The starting design is a nanobody, a single antibody domain, and it leans on its target with all three of its CDR loops plus one framework residue. The target is a Peptidase A2 domain-containing protein from Sulfolobaceae. Everything said here about structure or binding is a model's prediction; nothing has been measured, and whether any of these designs really binds is unknown.

Target sequence: MRLMGNITQSDEIVIDGYIVKDNLKEKVTLKIDTGFTGYDVAIPSNTARKLGLNPSGYANFSTPSGNIPLATGNDAYLCLGNNKYRVIYVIHYGAYPLISNSFLKRIPEIMIIDFTNYSAIIILK

Starting binder sequence: EVQLVESGGGVVQPGGSLRLSCVASRITKDLDDMAWYRQTPGNQRDWLATIWWNGKTAYADSVKGRFTVSRDNAKNTVYLQMNSLRPEDTALYYCRDPDSGYWGQGTLVTVSS

Backbone model:
């Protein structure tokens, strides 16, 4: 199965998907962030509140402006194409959800990045 | 746009208590998450405590058991109750809205005899 993504004007790789809790879902454009590790996804706070996520913990994250605590949990799914993945998430204050390297290790067989057509293809097993 | 105003700072003896307040004004959306930081001269602002939209809290190890963060949504106010104060707690204390990234002006706490 193939997921179609895009490369933005700021050279970010994005794909469309859904974040799901119970009967609620939110359509999102997710950024692929190869520098993000340790959790499967970062979910914007606004999206988490809309879905009624119930984080069970927190973790400290280092930023250029210091350490900040972010809520963490596992009561959500990421839907990409026809596939639904339970995710370990962190809730962040960015505008966009992030897909981590940890998640990418679980699911794709191949990622093809085409800077001439500003596209990306993710081939799933 | 959010404006944050801290108050309740002052001079207190070691072992004493203070309650800081952070009032948010010009709220265009709910302030669901709030955090407290402190800063000594020449250092970064240190995170102390956070209260999230669901009422859960977290504390830095240096203040756990002594400091308590709480919220009164009707007054749009977040509090930091500081007990068993020590000289090393002397600092400028800030509240922060992590969603917007805005900081208050700070309120000075001095723990000295």
């Amino acid at each position: 199965m193939r997921l179609m993504g895009n490369i933005t004007q700021s050279d970010e790789i994005v794909i469309d998907g859904y974040i799901v809790k119970d009967n609620l879902k939110e359509k999102v454009t997710l950024k692929i962030d190869t520098g993000f590790t340790g959790y499967d996804v970062a979910i914007p706070s606004n999206t988490a509140r809309k879905l009624g996520l119930n984080p069970s913990g927190y973790a400290n994250f280092s930023t250029p402006s210091g350490n900040i605590p972010l809520a963490t949990g596992n009561d959500a799914y990421l839907c990409l194409g026809n596939n639904k993945y339970r995710v370990i998430y962190v809730i962040h204050y960015g505008a966009y959800p992030l897909i981590s390297n940890s998640f990418l290790k679980r699911i794709p067989e191949i990622m093809i990045i085409d800077f001439t057509n500003y596209s990306a293809i993710i081939i799933l097993k | 746009e959010v404006q944050l105003v801290e108050s309740g700072g002052g001079v207190v003896q070691p072992g004493g208590s203070l309650r800081l307040s952070c009032v948010a004004s010009r709220i265009t959306k709910d302030l669901d998450d709030m955090a407290w930081y402190r800063q000594t001269p020449g250092n970064q602002r240190d995170w102390l405590a956070t209260i999230w939209w669901n009422g859960k809290t977290a504390y830095a190890d240096s203040v756990k058991g002594r400091f308590t963060v709480s919220r009164d949504n009707a007054k749009n106010t977040v509090y930091l109750q500081m007990n068993s104060l020590r000289p090393e707690d002397t600092a400028l204390y800030y509240c922060r809205d992590p969603d917007s990234g805005y900081w208050g002006q700070g309120t000075l706490v001095t723990v000295s005899s």

Residues are numbered sequentially along each chain, not by an antibody scheme.

In CDR1, the binder's D32 forms a salt bridge with the target's R49, while its neighbor D33 hydrogen-bonds to the target's Y93 and rests against it. CDR2 covers the greasier ground: W52 lies on the target's Y58, P69 and A71, W53 on A48, R49 and I91, and A58 on Y58. K56, also in CDR2, hydrogen-bonds to the backbone of the target's P55. Framework W47 touches P69, and P98 and D99 in CDR3 both rest against Y93. So the site has two characters, an oily patch around P69 and a more polar corner around R49 and Y93.

Each variant below is compared with the baseline, the best design so far. Its mutations are carried forward only if it is predicted to bind better.

The first variant combines D30→S/D33→G, both in CDR1. In the baseline, D30 has no lasting contact with the target, while D33 hydrogen-bonds to the target's Y93 and sits against it. D30→S/D33→G in the binder is expected to lower affinity for the target, so the baseline stays. The model cannot place the new residues reliably, so there are no new contacts to read. Glycine has no side chain to replace the acid's interaction with Y93, a likely reason, though the pair was not tested separately.

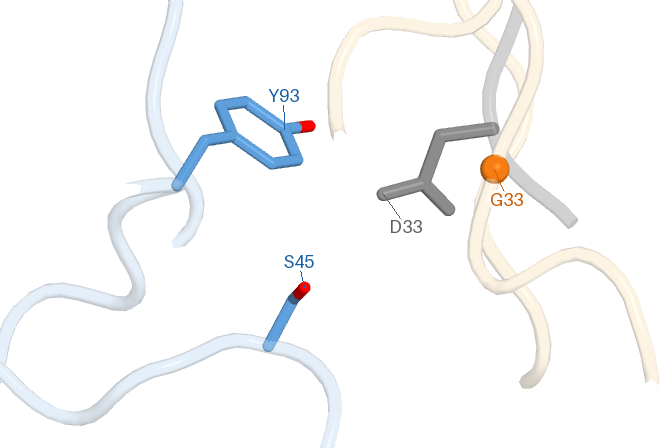
Close-up of D33→G near the target's S45 and Y93, with the old side chain in gray, the new one in orange and the target's residues in blue. Each close-up shows one of several predicted models, with close polar atoms joined by dashes; the text goes by what most predictions agree on, which may be fewer bonds.

Next comes T50→D/P98→Y. The binder's T50, in CDR2, only grazes the target's P69; P98, in CDR3, sits against Y93. The T50→D/P98→Y variant is predicted to engage the target less strongly than the baseline does, and it is set aside. Again the modelled placement is too uncertain to interpret. An acid facing a proline is a poor match in polarity, which may contribute, but the two mutations cannot be told apart here.

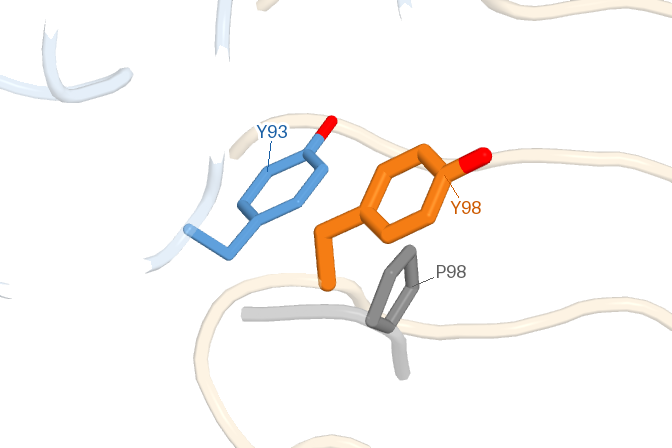
Close-up of P98→Y beside the target's Y93.

The next variant is D30→E/N54→R. D30 still has no lasting partner, and the binder's N54, in CDR2, lightly touches the target's own N54 and P55. For the D30→E/N54→R variant, the predicted binding affinity holds about steady, and the baseline is kept. E30 finds no partner either. R54 hydrogen-bonds to the backbone of the target's L53 and lies against the target's N54. Those contacts do not show why the added bond brings no predicted gain.

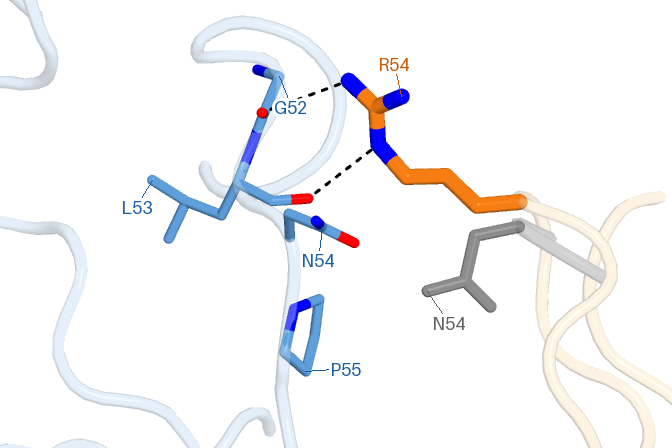
Close-up of N54→R by the target's G52, L53, N54 and P55.

N54→S takes the same binder position alone, starting from the same light touch on the target's N54 and P55. The N54→S variant shows roughly unchanged binding in the model, and the baseline remains. S54 makes no lasting contact. The original asparagine was probably contributing little, so a smaller polar residue costs little.

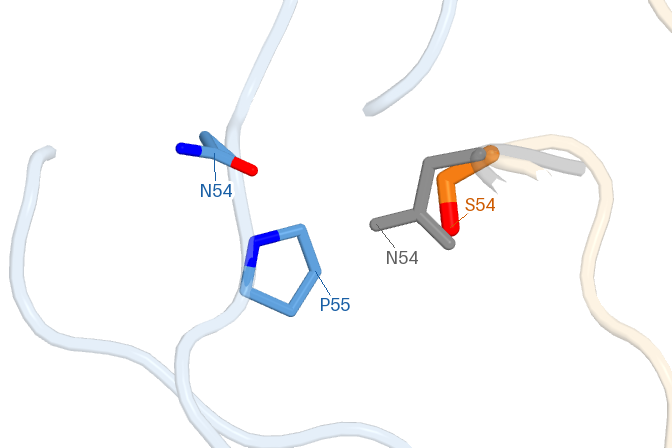
Close-up of N54→S by the target's N54 and P55.

P98→D returns to CDR3, where the binder's proline rests against the target's Y93. The likely effect of P98→D, as modelled, is that binding gets weaker, so P98 stays. The new side chain has no dependable placement. An acid lacks proline's nonpolar surface, which plausibly makes it a worse neighbor for an aromatic ring.

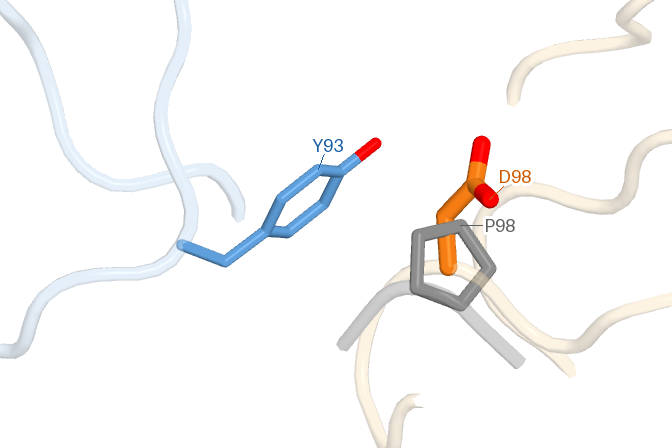
Close-up of P98→D beside the target's Y93.

W52→E changes the CDR2 tryptophan that covers the target's Y58, P69 and A71. W52→E in the binder is expected to lower affinity for the target, and the baseline is unchanged. The pose around E52 is not trustworthy enough to list contacts. The likely reason is simple: a charged side chain is a poor substitute for a large aromatic one on an oily patch.

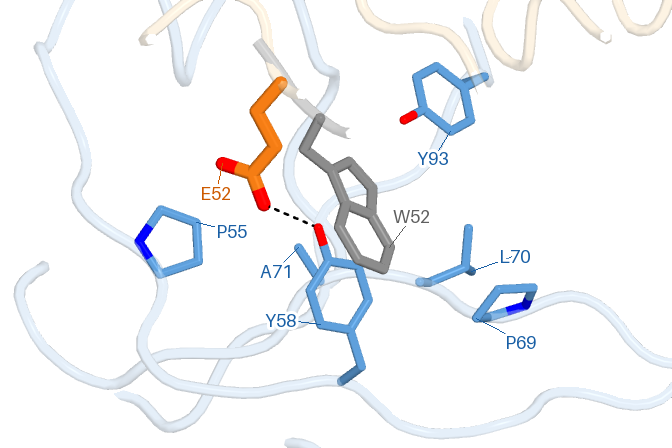
Close-up of W52→E around the target's P55, Y58, P69, L70, A71 and Y93.

D32→Y replaces the CDR1 acid that forms a salt bridge with the target's R49. The D32→Y variant is predicted to engage the target more strongly than the baseline does, so Y32 is carried forward. Y32 itself has no lasting contact. Instead, the binder's D99 now forms a salt bridge with R49 and a hydrogen bond to the target's S45. Perhaps removing one acid leaves R49 free to pair with another.

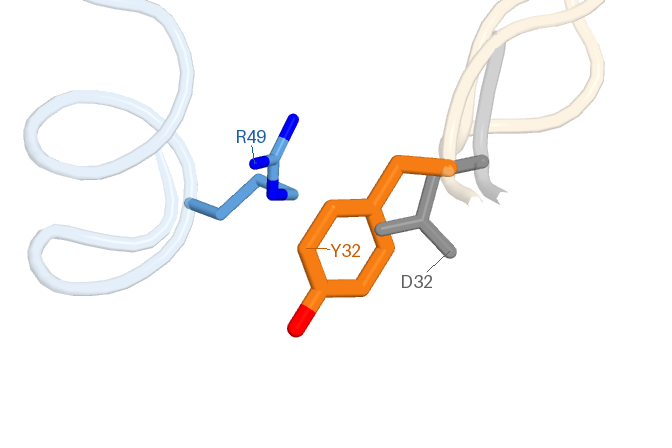
Close-up of D32→Y near the target's R49.

W52→F is tried in this new baseline, where W52 lies on the target's Y58, P69, L70 and A71. For the W52→F variant, the predicted affinity holds about steady, and W52 is kept. F52 still covers Y58 and A71 but gives up P69 and L70, and the binder's K56 loses its hydrogen bond to the backbone of P55. Keeping an aromatic, nonpolar side chain may be what preserves binding despite those losses.

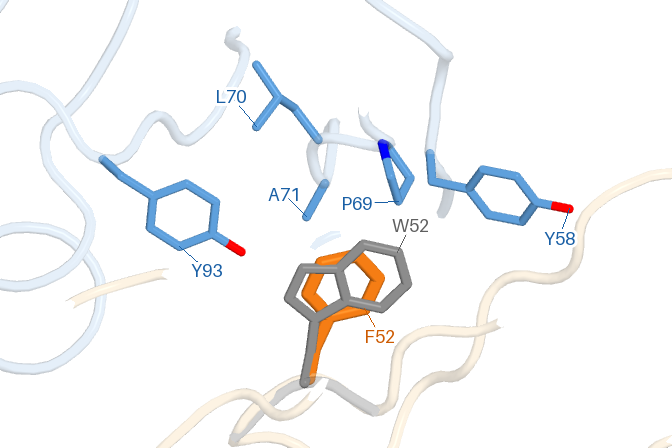
Close-up of W52→F around the target's Y58, P69, L70, A71 and Y93.

D33→M affects the CDR1 acid that hydrogen-bonds to the target's Y93 and sits against it. The D33→M variant shows much poorer predicted binding, and D33 stays. No reliable placement emerges for M33. Methionine is similar in reach but has no charge, so it probably cannot replace the acid's polar interaction.

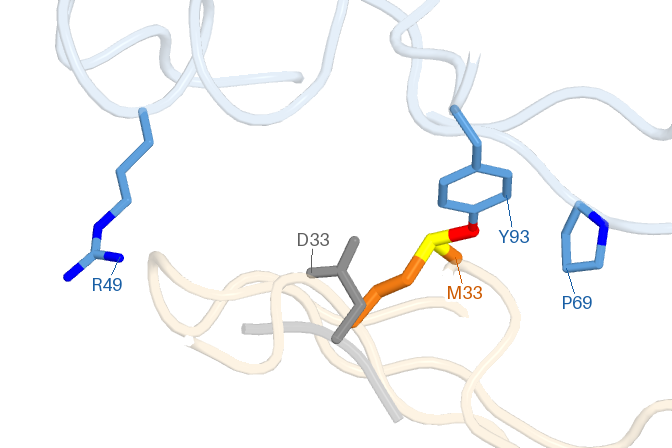
Close-up of D33→M near the target's R49, P69 and Y93.

D99→F is in CDR3. In the baseline, D99 hydrogen-bonds to the target's S45, forms a salt bridge with R49 and touches Y93. The likely effect of D99→F, in the model, is that binding gets weaker, so D99 stays. F99 keeps only the contact with Y93. A nonpolar ring probably suits poorly a spot bordered by a serine and an arginine.

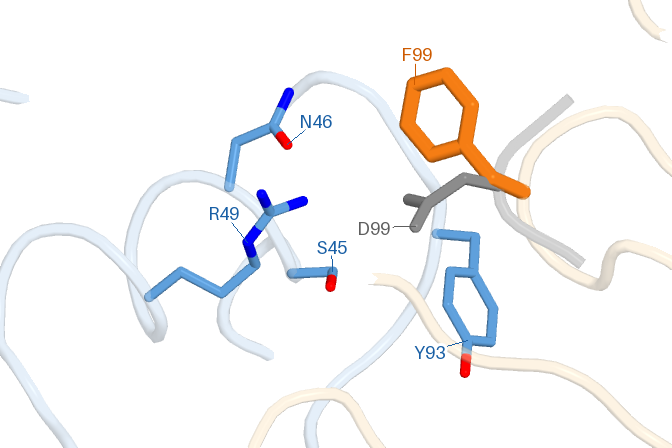
Close-up of D99→F near the target's S45, N46, R49 and Y93.

D99→T puts a small polar residue in the same place, again at the expense of the contacts with S45, R49 and Y93. D99→T in the binder is expected to leave affinity for the target about intact, and the baseline is kept. T99 merely brushes Y93. The salt bridge therefore seems dispensable in this context; remaining polar may matter more than carrying a charge.

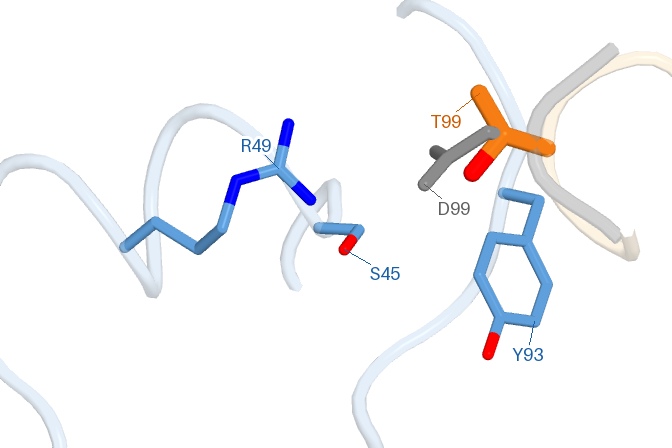
Close-up of D99→T near the target's S45, R49 and Y93.

A58→V enlarges a small CDR2 residue that rests on the target's Y58. The A58→V variant is predicted to engage the target about as strongly as the baseline does, so A58 is retained. V58 touches P69 as well as Y58, and K56 hydrogen-bonds to the target's N54. The binder's K29 also moves against R49, bringing two positive charges close together. The contacts do not settle why the extra touch on P69 gives no predicted benefit.

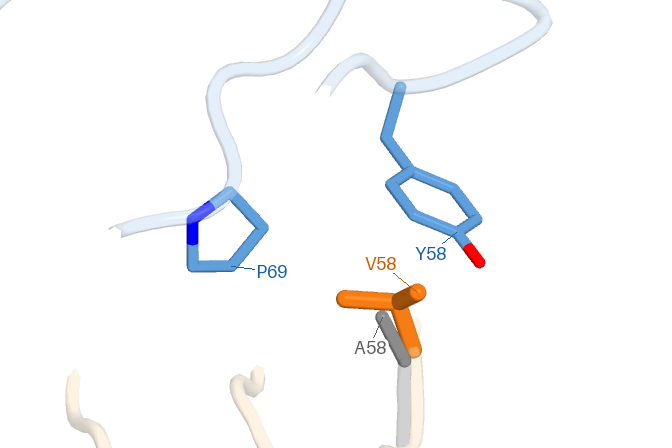
Close-up of A58→V by the target's Y58 and P69.

D33→Y tests an aromatic residue where the acid bonds to, and rests on, the target's Y93. For the D33→Y variant, the predicted affinity declines sharply, and D33 is kept. The model gives no dependable position for Y33. Tyrosine can still form hydrogen bonds, but it is much bulkier and carries no negative charge; either difference could be to blame.

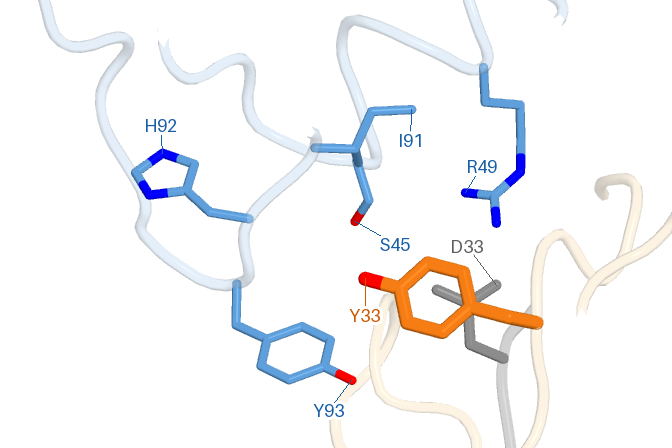
Close-up of D33→Y near the target's S45, R49, I91, H92 and Y93.

D99→V goes back to CDR3, with the same S45, R49 and Y93 contacts at stake. The D99→V variant shows poorer predicted binding, and D99 stays. V99 still leans on Y93 but loses both polar interactions. Since T99 loses them too and holds about level, the likelier problem is valine's nonpolar character.

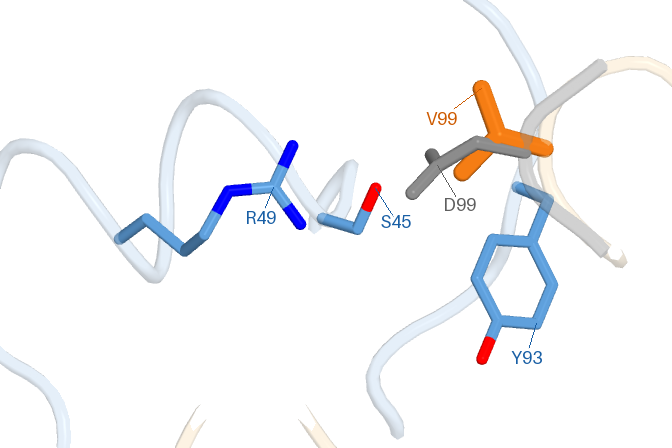
Close-up of D99→V near the target's S45, R49 and Y93.

Y32→F/N54→Y pairs a CDR1 mutation with a CDR2 one. Y32 has no lasting partner, and the binder's N54 lightly touches the target's N54 and P55. The likely effect of Y32→F/N54→Y, as computed, is that binding gets stronger, so both are carried forward. Y54 now covers P55 and A71, F32 skims R49, and K29 lies against R49 despite the like charges. W53 loses P55 and I91, and D99 loses its bond to S45. Y54's larger aromatic surface may help on the nonpolar P55 and A71, but the pair shares the credit.

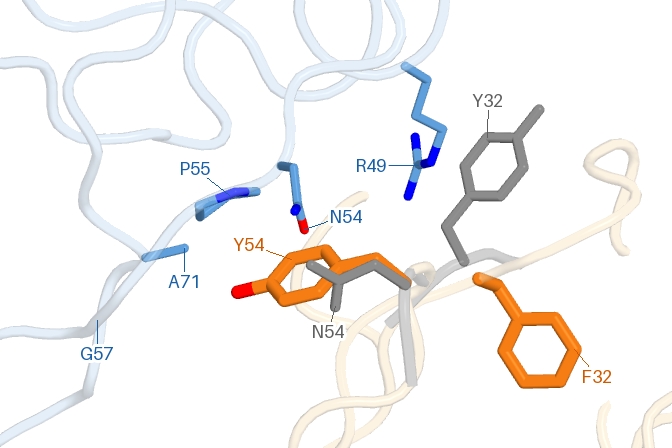
Close-up of Y32→F and N54→Y near the target's R49, N54, P55, G57 and A71.

D33→I is made in the updated baseline, where D33 forms a salt bridge with the target's R49 as well as bonding to and touching Y93. D33→I in the binder is expected to lower affinity for the target by a wide margin, and D33 stays. Here I33 still rests on Y93, but both polar interactions are gone. Nearby contacts also shift: W53 gains I91, K56 trades its bond to P55 for contact with Y58, and D99 trades Y93 for a bond to S45. Nonpolar contact with Y93 evidently does not compensate in the model, probably because the acid's charge and polarity are missing.

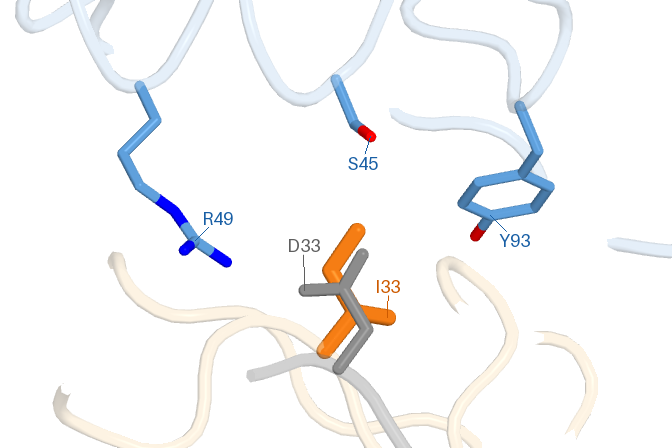
Close-up of D33→I near the target's S45, R49 and Y93.

K56→T shortens the CDR2 lysine that hydrogen-bonds to the backbone of the target's P55. The K56→T variant is predicted to engage the target less strongly than the baseline does, so K56 is kept. T56 has no lasting contact. Threonine is shorter and uncharged, and it probably cannot take over the lysine's role.

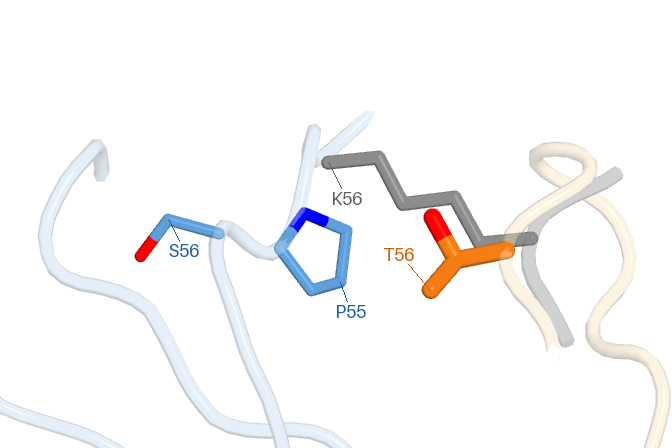
Close-up of K56→T by the target's P55 and S56.

T50→I changes the CDR2 residue that just grazes the target's P69. For the T50→I variant, the predicted affinity improves, and I50 is carried forward. I50 now sits firmly against P69. A larger nonpolar side chain next to a proline is a natural match, and since the mutation stands alone, the predicted gain belongs to it.

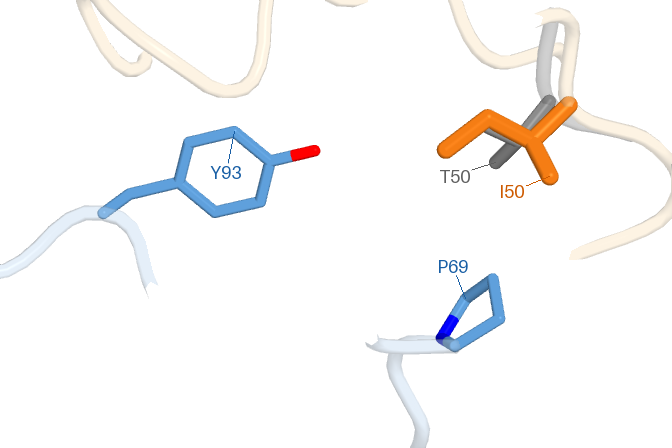
Close-up of T50→I by the target's P69 and Y93.

D33→L/R96→Q joins CDR1 and CDR3. D33 pairs with the target's R49 and bonds to and touches Y93; the binder's R96 lightly touches S65 and I68. The D33→L/R96→Q variant shows much poorer predicted binding, and neither mutation is kept. The model offers no reliable placement for either. Losing the acid is a plausible cause, given the other D33 variants, but the part played by R96→Q remains unknown.

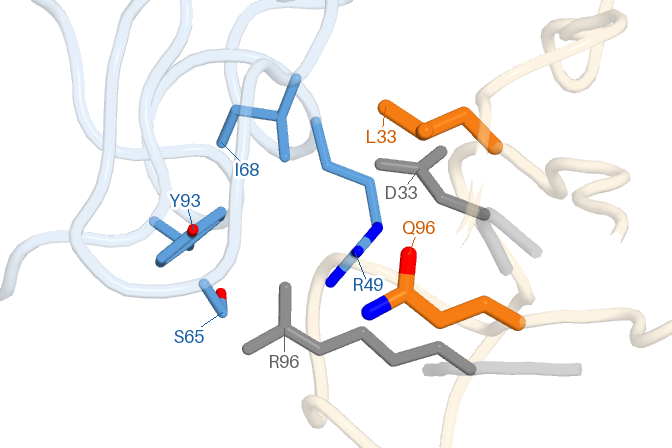
Close-up of D33→L and R96→Q near the target's R49, S65, I68 and Y93.

The best design overall is therefore the T50→I variant, which differs from the start by D32→F, T50→I and N54→Y. It is predicted to bind far better than the starting design, with a confidently modelled interface.

Final binder sequence: EVQLVESGGGVVQPGGSLRLSCVASRITKDLFDMAWYRQTPGNQRDWLAIIWWYGKTAYADSVKGRFTVSRDNAKNTVYLQMNSLRPEDTALYYCRDPDSGYWGQGTLVTVSS

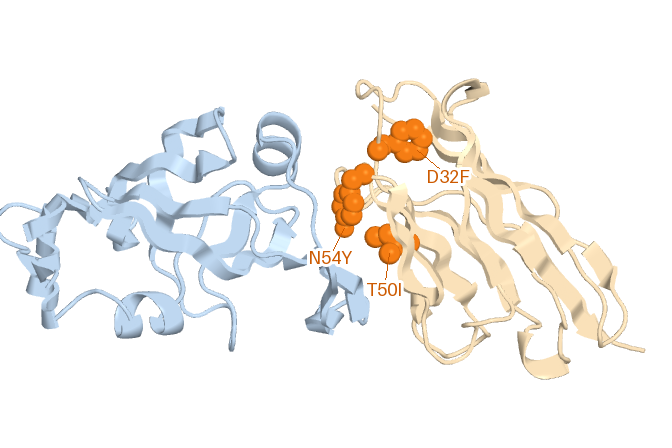
The whole final complex, with the target in pale blue, the binder in pale orange and the side chains that differ from the start as orange spheres.

What this target wants from a binder, according to the predictions, is an acid in one corner and nonpolar bulk across the patch beside it. Position 33 is the clearest case. Aspartate there meets the target's R49 and Y93, and every variant without it is predicted to do worse, with M, Y and I each costing a lot on their own. Avoid replacing it, even with something that still touches Y93.

Over the target's Y58, P69 and A71, the predictions favor an aromatic residue at 52, where F roughly matches W and E does not. They favor isoleucine at 50, against P69. An acid at 50 looks unpromising, though it was tried only alongside P98→Y. Tyrosine at 54 covers P55 and A71, but its benefit is tied to Y32→F; S alone, or R alongside D30→E, makes little difference. At 58, alanine and valine come out about equal.

In CDR3, proline at 98 is worth keeping against Y93, and an acid there is best avoided. Position 99 seems to want a polar side chain: D and T are about level, while F and V fall behind. At 32, the original acid is not needed, and tyrosine is predicted to improve on it. Lysine at 56 is preferred to threonine, although its bond to P55 is not the whole story, since W52→F loses that bond and still holds about steady.